The starting design is an 88-residue minibinder that lays its first and fourth helices across the strands and neighbouring loops of its target, a carboxypeptidase regulatory-like domain-containing protein from Bacteroides.

Target sequence: MKQMVYLFILLLMGTVATSAQSNSSRLSVRGRILNEERQPIEFANIVLLSTDSIFIEGTCSSGDGSFEIVPPTHGEYLLQITSIGYKSLCRSCRSGDTDDWILEAD

Starting binder: SEAKRRKAKAELRAFIAVVFSIVPQLKKKDVEEDIRKLEEIAEENDIGELYDELIEVLERYVPDPTFERLIRWVATILERLAKYEEED

On binder helix 1, Lys7, Glu11 and Ala14 cover the target's Phe43 and Ile84, while Phe15, Val18 and Ile22 run across target Asn45, Thr82, Val47 and Phe55. On helix 4, Trp73 lies over the target's strands, Thr66 and Leu70 meet target Phe55, and Arg72 forms a salt bridge with target Glu57. Further along, binder Ile77 and Arg80 rest on target Cys60, and binder Leu81 and Tyr84 on target Phe43.

Every structure and outcome here is a computed view of the interface, with no laboratory measurement behind it. Each candidate makes replacements in the best binder so far, the parent sequence, and is compared with it.

## Candidate 1

Does K7T + L70V + R80A + Y84E affect binding?

Prediction: It seems to, and binding weakens greatly.

The binder can no longer be placed reliably. In the parent sequence, Lys7 and Tyr84 lean on target Phe43, Leu70 meets target Phe55, and Arg80 hydrogen-bonds to the backbone of target Cys60. Smaller side chains probably loosen several of these holds together. We keep the starting design.

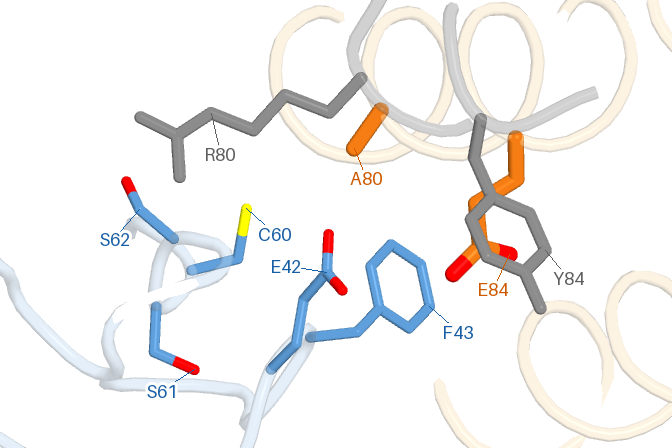
R80A + Y84E near target Glu42, Phe43 and Cys60, with old side chains gray, new ones orange and target residues blue. Throughout, dashed lines are the polar contacts of just the one model drawn; the text follows the consensus of the predictions, so the two can differ.

## Candidate 2

After V18Y + R80L + L81F + Y84A, how well does this binder bind?

Prediction: Probably far less well than before.

No dependable pose emerges, and nothing is kept. Tyrosine may be too bulky where binder Val18 fits against target Asn45 and Thr82. Leucine also cannot make Arg80's hydrogen bond, and both binder Leu81 and Tyr84 change beside target Phe43.

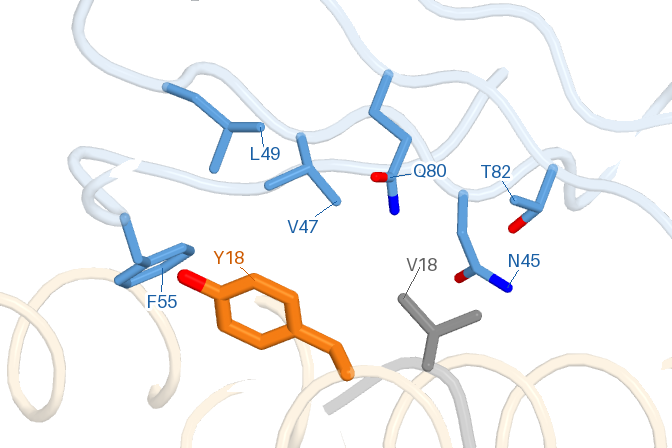
V18Y, overlaid on the parent pose, near target Asn45, Val47 and Thr82.

## Candidate 3

With E11L + W73F, would the binder hold the target more firmly?

Prediction: Yes, more firmly.

Binder Leu11 touches target Phe43 and Ile84 as glutamate does, but an uncharged side chain plausibly suits these greasy partners better. Binder Phe73 keeps tryptophan's packing on target Val47, Phe55, Gly58 and Thr59, giving up Asn45 and the hydrogen bond to the Thr59 backbone. Binder Arg80 trades its hydrogen bond to target Cys60 for a salt bridge with target Glu42 and contact with Phe43. Either replacement could drive the gain, and both enter the parent sequence.

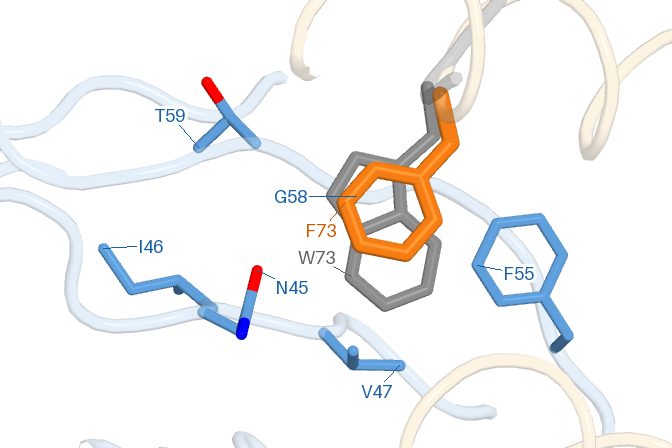
W73F, with the old binder overlaid on the new pose, near target Val47, Phe55, Gly58 and Thr59.

## Candidate 4

Does K7R + A14E + D46T + I77V change how the binder binds?

Prediction: It seems to, and binding improves.

Binder Arg7 grazes target Glu42 and Phe43, where the parent's lysine has no steady contact, so charge attraction may help. Binder Glu14 keeps alanine's contact with target Ile84, and position 46 stays off the interface. The smaller Val77 leaves target Thr59 but holds Cys60, and binder Arg80 returns to the Cys60 backbone, releasing target Glu42, Phe43 and Ser61. No single replacement can claim the gain, and all four join the parent sequence.

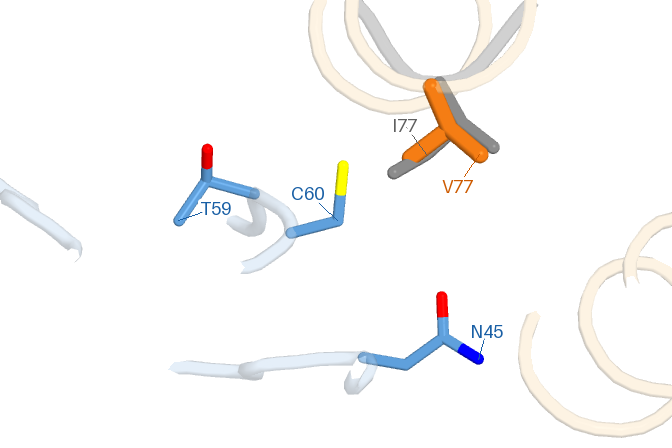
I77V beside target Asn45, Thr59 and Cys60.

## Candidate 5

How well does the binder bind after R7S + E14G + E68Q + E86P?

Prediction: Probably much less well.

Its placement becomes uncertain. Glycine removes the binder side chain resting on target Ile84, and serine lacks arginine's reach toward target Glu42. Glycine and proline also tend to destabilize helices, which may contribute. The parent sequence stands.

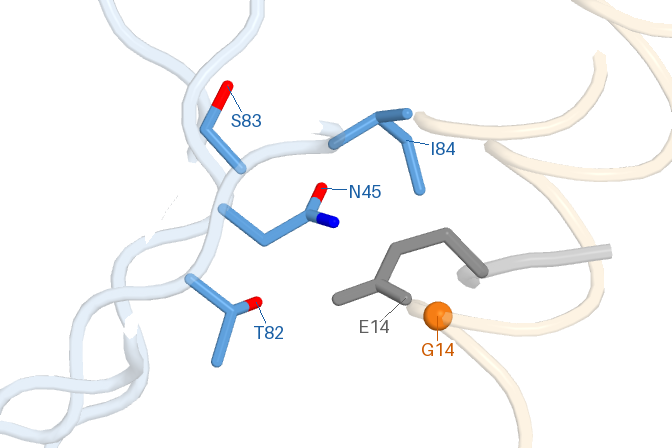
E14G near target Thr82, Ser83 and Ile84.

## Candidate 6

Would L11T + T66I give a firmer hold?

Prediction: No, about as firm as before.

Binder Thr11 keeps target Phe43 but loses Ile84, while position 66 only brushes target Phe55 with either side chain. Binder Arg7 gains a salt bridge to target Glu42, and binder Glu79 leaves target Ile9. A small, uncharged residue seems acceptable at position 11, but neither replacement is kept.

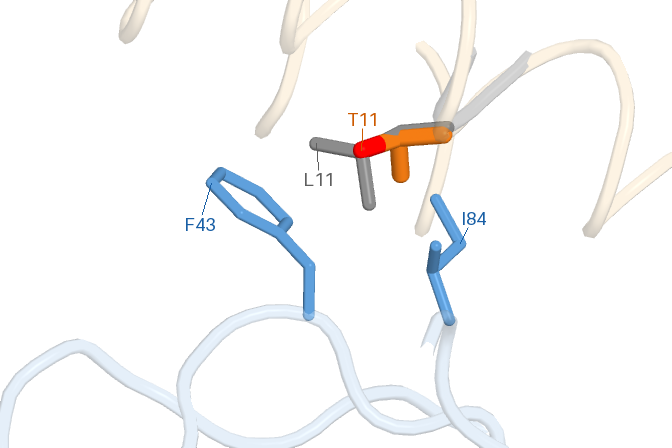
L11T beside target Phe43 and Ile84.

## Candidate 7

Does E68L + R69M + R80M + K83M make a difference to binding?

Prediction: Apparently so, and binding weakens sharply.

There is no trustworthy pose to inspect. In the parent sequence, which we keep, Arg69 lies against target Ile56 and Arg80 bonds to the target's Cys60 backbone. Methionine is long but cannot donate that hydrogen bond. Removing four charges from one helix may also matter.

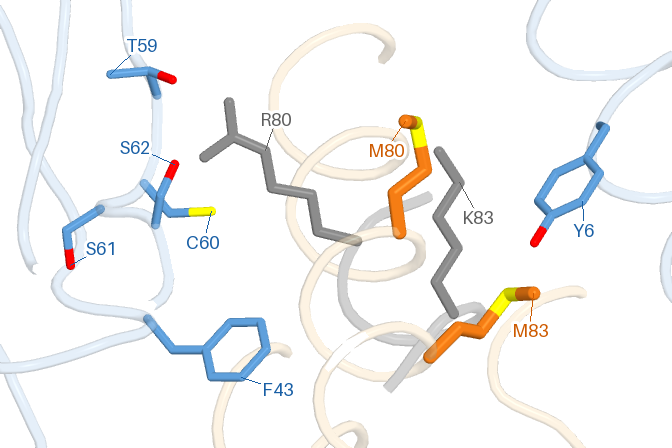
R80M + K83M, overlaid on the parent pose, near target Phe43, Cys60 and Ser61.

## Candidate 8

After L11T + I41M, how strong is binding?

Prediction: Probably about the same as before.

Again binder Thr11 holds target Phe43 and releases Ile84, while position 41 stays clear of the target. Leucine's contact with Ile84 therefore looks dispensable in this setting. The parent sequence is unchanged.

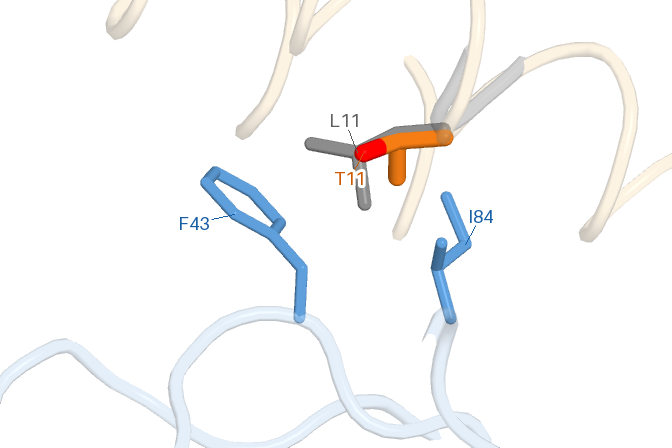
L11T with target Phe43 and Ile84.

## Candidate 9

If the binder carried D30P + I35L, would it grip more firmly?

Prediction: No, less firmly.

Neither helix 2 position has a steady target contact before or after, so contacts do not explain this. Proline might disturb the binder's own fold. Both replacements are dropped.

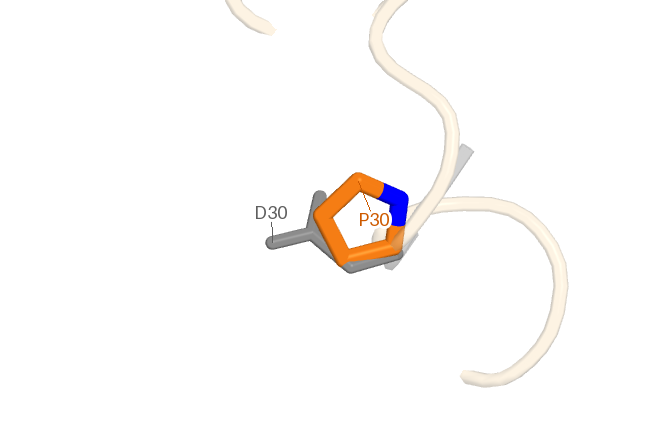
D30P, with no target residue close enough to draw.

## Candidate 10

Does R5E + L26F affect binding?

Prediction: It seems to, and binding weakens.

Neither position engages the target in either form. Binder Arg69 gains a hydrogen bond to the backbone of target Ile56, and binder Glu79 loses target Ile9, which offers no clear explanation. We stay with the parent sequence.

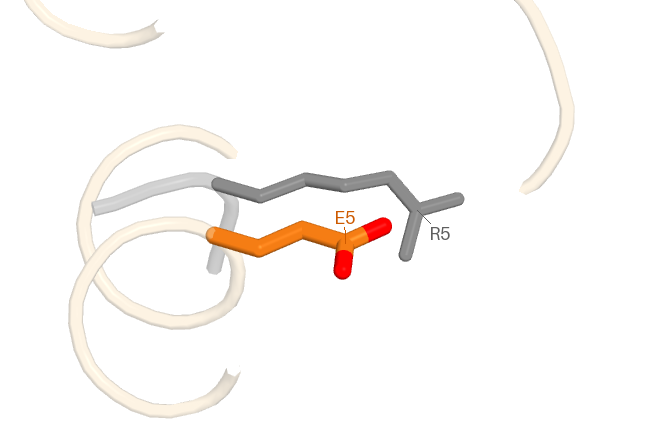
R5E, with no target residue within drawing range.

## Candidate 11

With A10W + G48I + L70A + R72N, how well does the binder bind?

Prediction: Probably far less well.

The binder shifts on the target. Its Asn72 loses arginine's salt bridge to target Glu57, Ala70 offers target Phe55 less surface than leucine, and Trp10 loses alanine's light touch on target Ile84. Binder Leu11, Ile22 and Arg69 come away from target Phe43, Val47 and Ile56, respectively. Weaker anchoring of helix 4 is a plausible cause. Nothing carries forward.

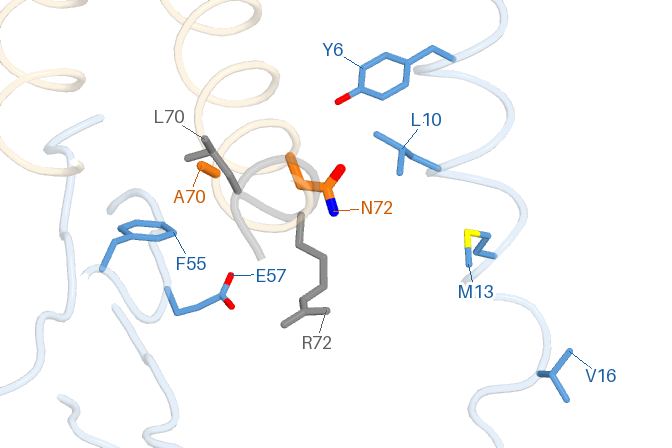
L70A + R72N near target Phe55 and Glu57.

## Candidate 12

Would L11I + E14Y + A82F + E86D tighten the hold?

Prediction: No, it would loosen it.

Binder Tyr14 spreads beyond target Ile84 onto Thr82 and Ser83, but binder Ile11 loses Ile84 and binder Val18 loses target Asn45. Helix 4 also gives up contacts with target Lys2, Val5 and Ile9. These losses may outweigh tyrosine's wider reach, and the parent sequence remains.

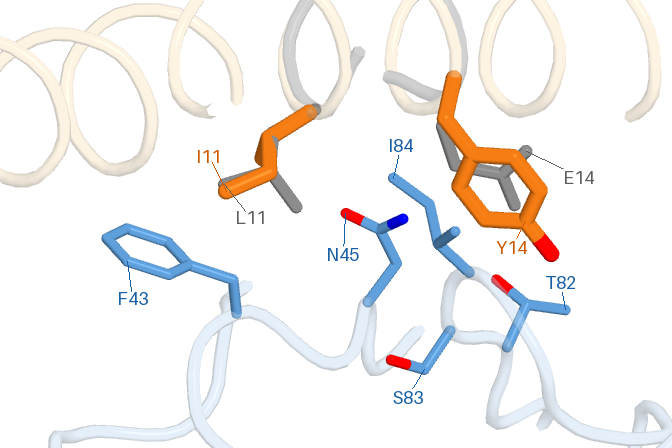
L11I + E14Y near target Phe43, Thr82, Ser83 and Ile84.

## Candidate 13

Does R7A + E14H + R69Q + E79Y alter binding?

Prediction: It appears to, and binding is much weaker.

The pose is too uncertain to read. The parent's Arg7 skims target Glu42 and Phe43, while its Glu14, Arg69 and Glu79 meet target Ile84, Ile56 and Ile9, respectively. Changing shape and charge at all these sites may be too disruptive, and none of the changes is kept.

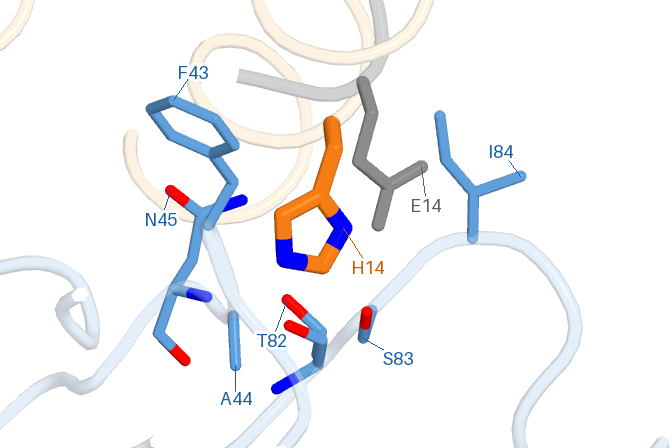
E14H, overlaid on the parent pose, near target Thr82, Ser83 and Ile84.

## Candidate 14

How does binding fare after A75F + R80M + K83N + E86D?

Prediction: Probably far worse.

No reliable arrangement appears. Methionine again removes the group that bonds binder Arg80 to target Cys60, and phenylalanine may crowd target Ile9 and Met13, which binder Ala75 only grazes. We retain the parent sequence.

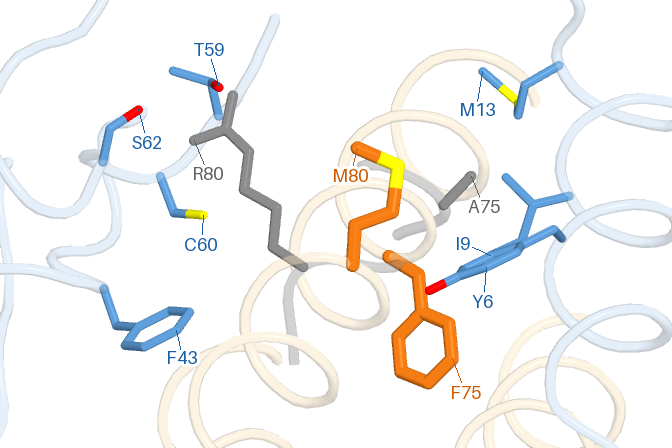
A75F + R80M, overlaid on the parent pose, near target Ile9, Met13 and Cys60.

## Candidate 15

With R7A + F15D + R69D + A75T, would the binder hold on more firmly?

Prediction: No, far less firmly.

The binder finds no convincing seat. Aspartate replaces its Phe15, which lightly touches target Asn45, and its Arg69, which rests on target Ile56. The first change may cost hydrophobic packing, and the second may repel nearby target Glu57. The candidate is set aside.

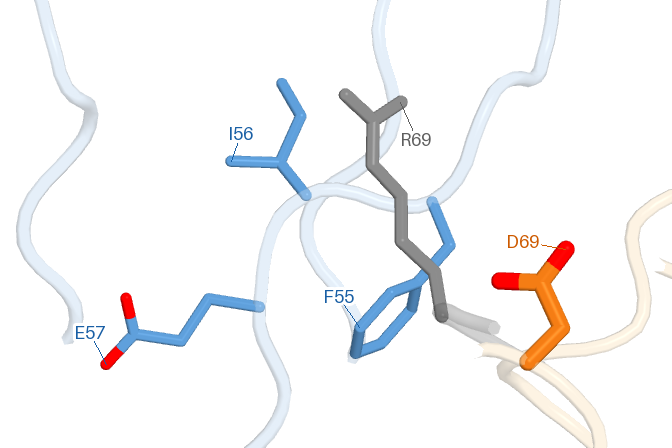
R69D beside target Phe55, Ile56 and Glu57.

## Candidate 16

Does I35L + I71V + L81F + E86A affect binding?

Prediction: It doesn't appear to.

Binder Phe81 meets target Phe43 as leucine does, positions 35 and 71 stay off the interface, and Ala86 loses a faint contact with target Lys2. This suggests that L81F is not the main trouble in candidate 2, and points toward D30P in candidate 9. The parent sequence stays.

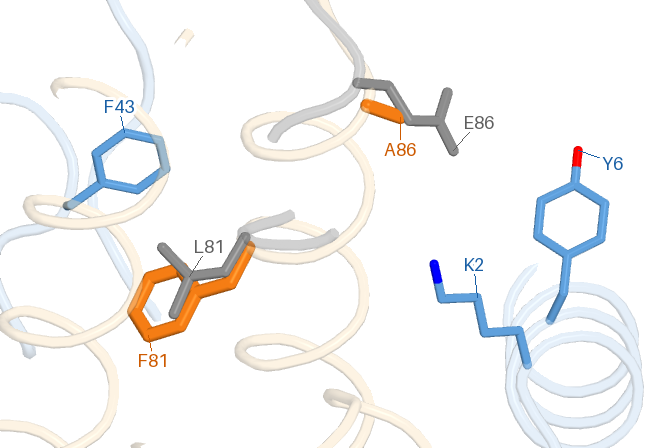
L81F + E86A near target Lys2, Tyr6 and Phe43.

## Candidate 17

After E14K + L81K, how well does the binder bind?

Prediction: Probably much less well than before.

Its position on the target is unresolved. Lysine brings a charge to where binder Leu81 meets the ring of target Phe43, and reverses the charge of binder Glu14 beside target Ile84. Either could be responsible, and neither is kept.

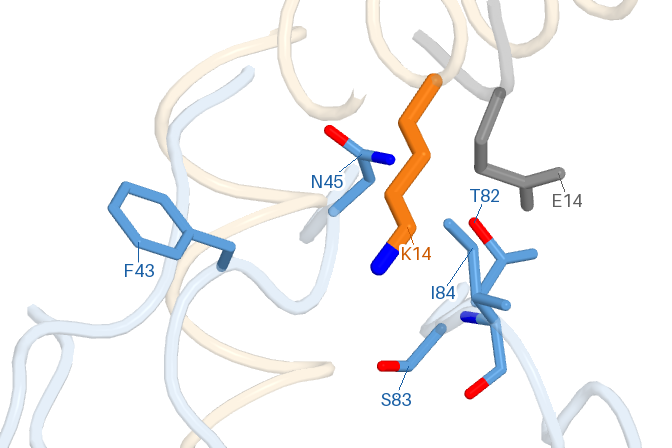
E14K, overlaid on the parent pose, near target Phe43, Thr82 and Ile84.

## Candidate 18

Would A10Y + D52V + E68I + R69D make the grip firmer?

Prediction: No, much weaker.

Again the binder cannot be placed with confidence. Its Asp69 may repel target Glu57, and tyrosine may fit poorly where binder Ala10 skims target Ile84. The parent's Asp52 and Glu68 have no steady target contacts to lose. We keep the parent sequence.

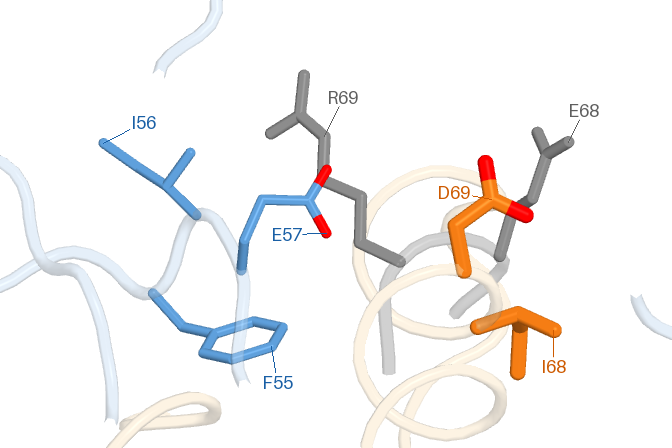
E68I + R69D, overlaid on the parent pose, near target Phe55, Ile56 and Glu57.

## What the target wants

The best design is candidate 4, which differs from the start by K7R + E11L + A14E + D46T + W73F + I77V. It is predicted to bind better than the starting design, with a confidently modelled interface.

Final binder: SEAKRRRAKALLREFIAVVFSIVPQLKKKDVEEDIRKLEEIAEENTIGELYDELIEVLERYVPDPTFERLIRFVATVLERLAKYEEED

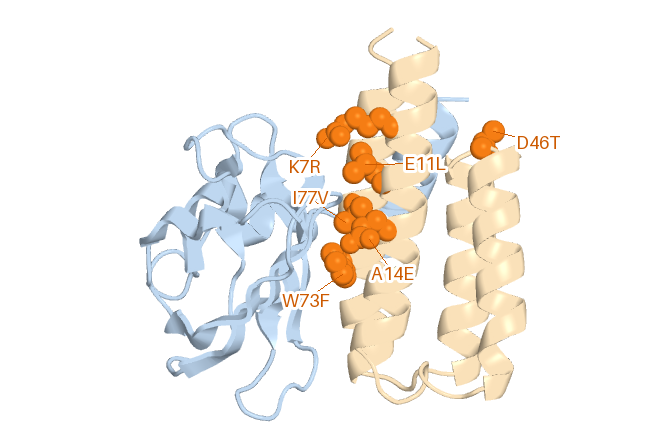
The final complex, with the target pale blue, the binder pale orange and side chains that differ from the start as orange spheres.

The predictions favor hydrophobic cover for two patches. Binder Ile22, Val23, Leu70 and Phe73 gather around target Val47 and Phe55, while binder Leu11, Leu81 and Tyr84 surround target Phe43. Between them, binder Val77 rests on target Cys60. Threonine appears tolerable at binder position 11, as does phenylalanine at 81. At position 14, beside target Ile84, alanine and glutamate both appear in improved designs, whereas glycine, histidine, lysine and tyrosine appear only in poorer ones.

The predictions also favor three binder arginines: Arg69 against target Ile56, Arg72 paired with target Glu57, and Arg80 bonded to the backbone of target Cys60. Every candidate replacing one of them is predicted to bind far worse, although each carries other replacements too.

With the same caution, the predictions argue against charge at binder positions 15 and 81, bulky rings at 10, 18 and 75, loss of the ring at 84, and new glycine or proline within the helices, even away from the target.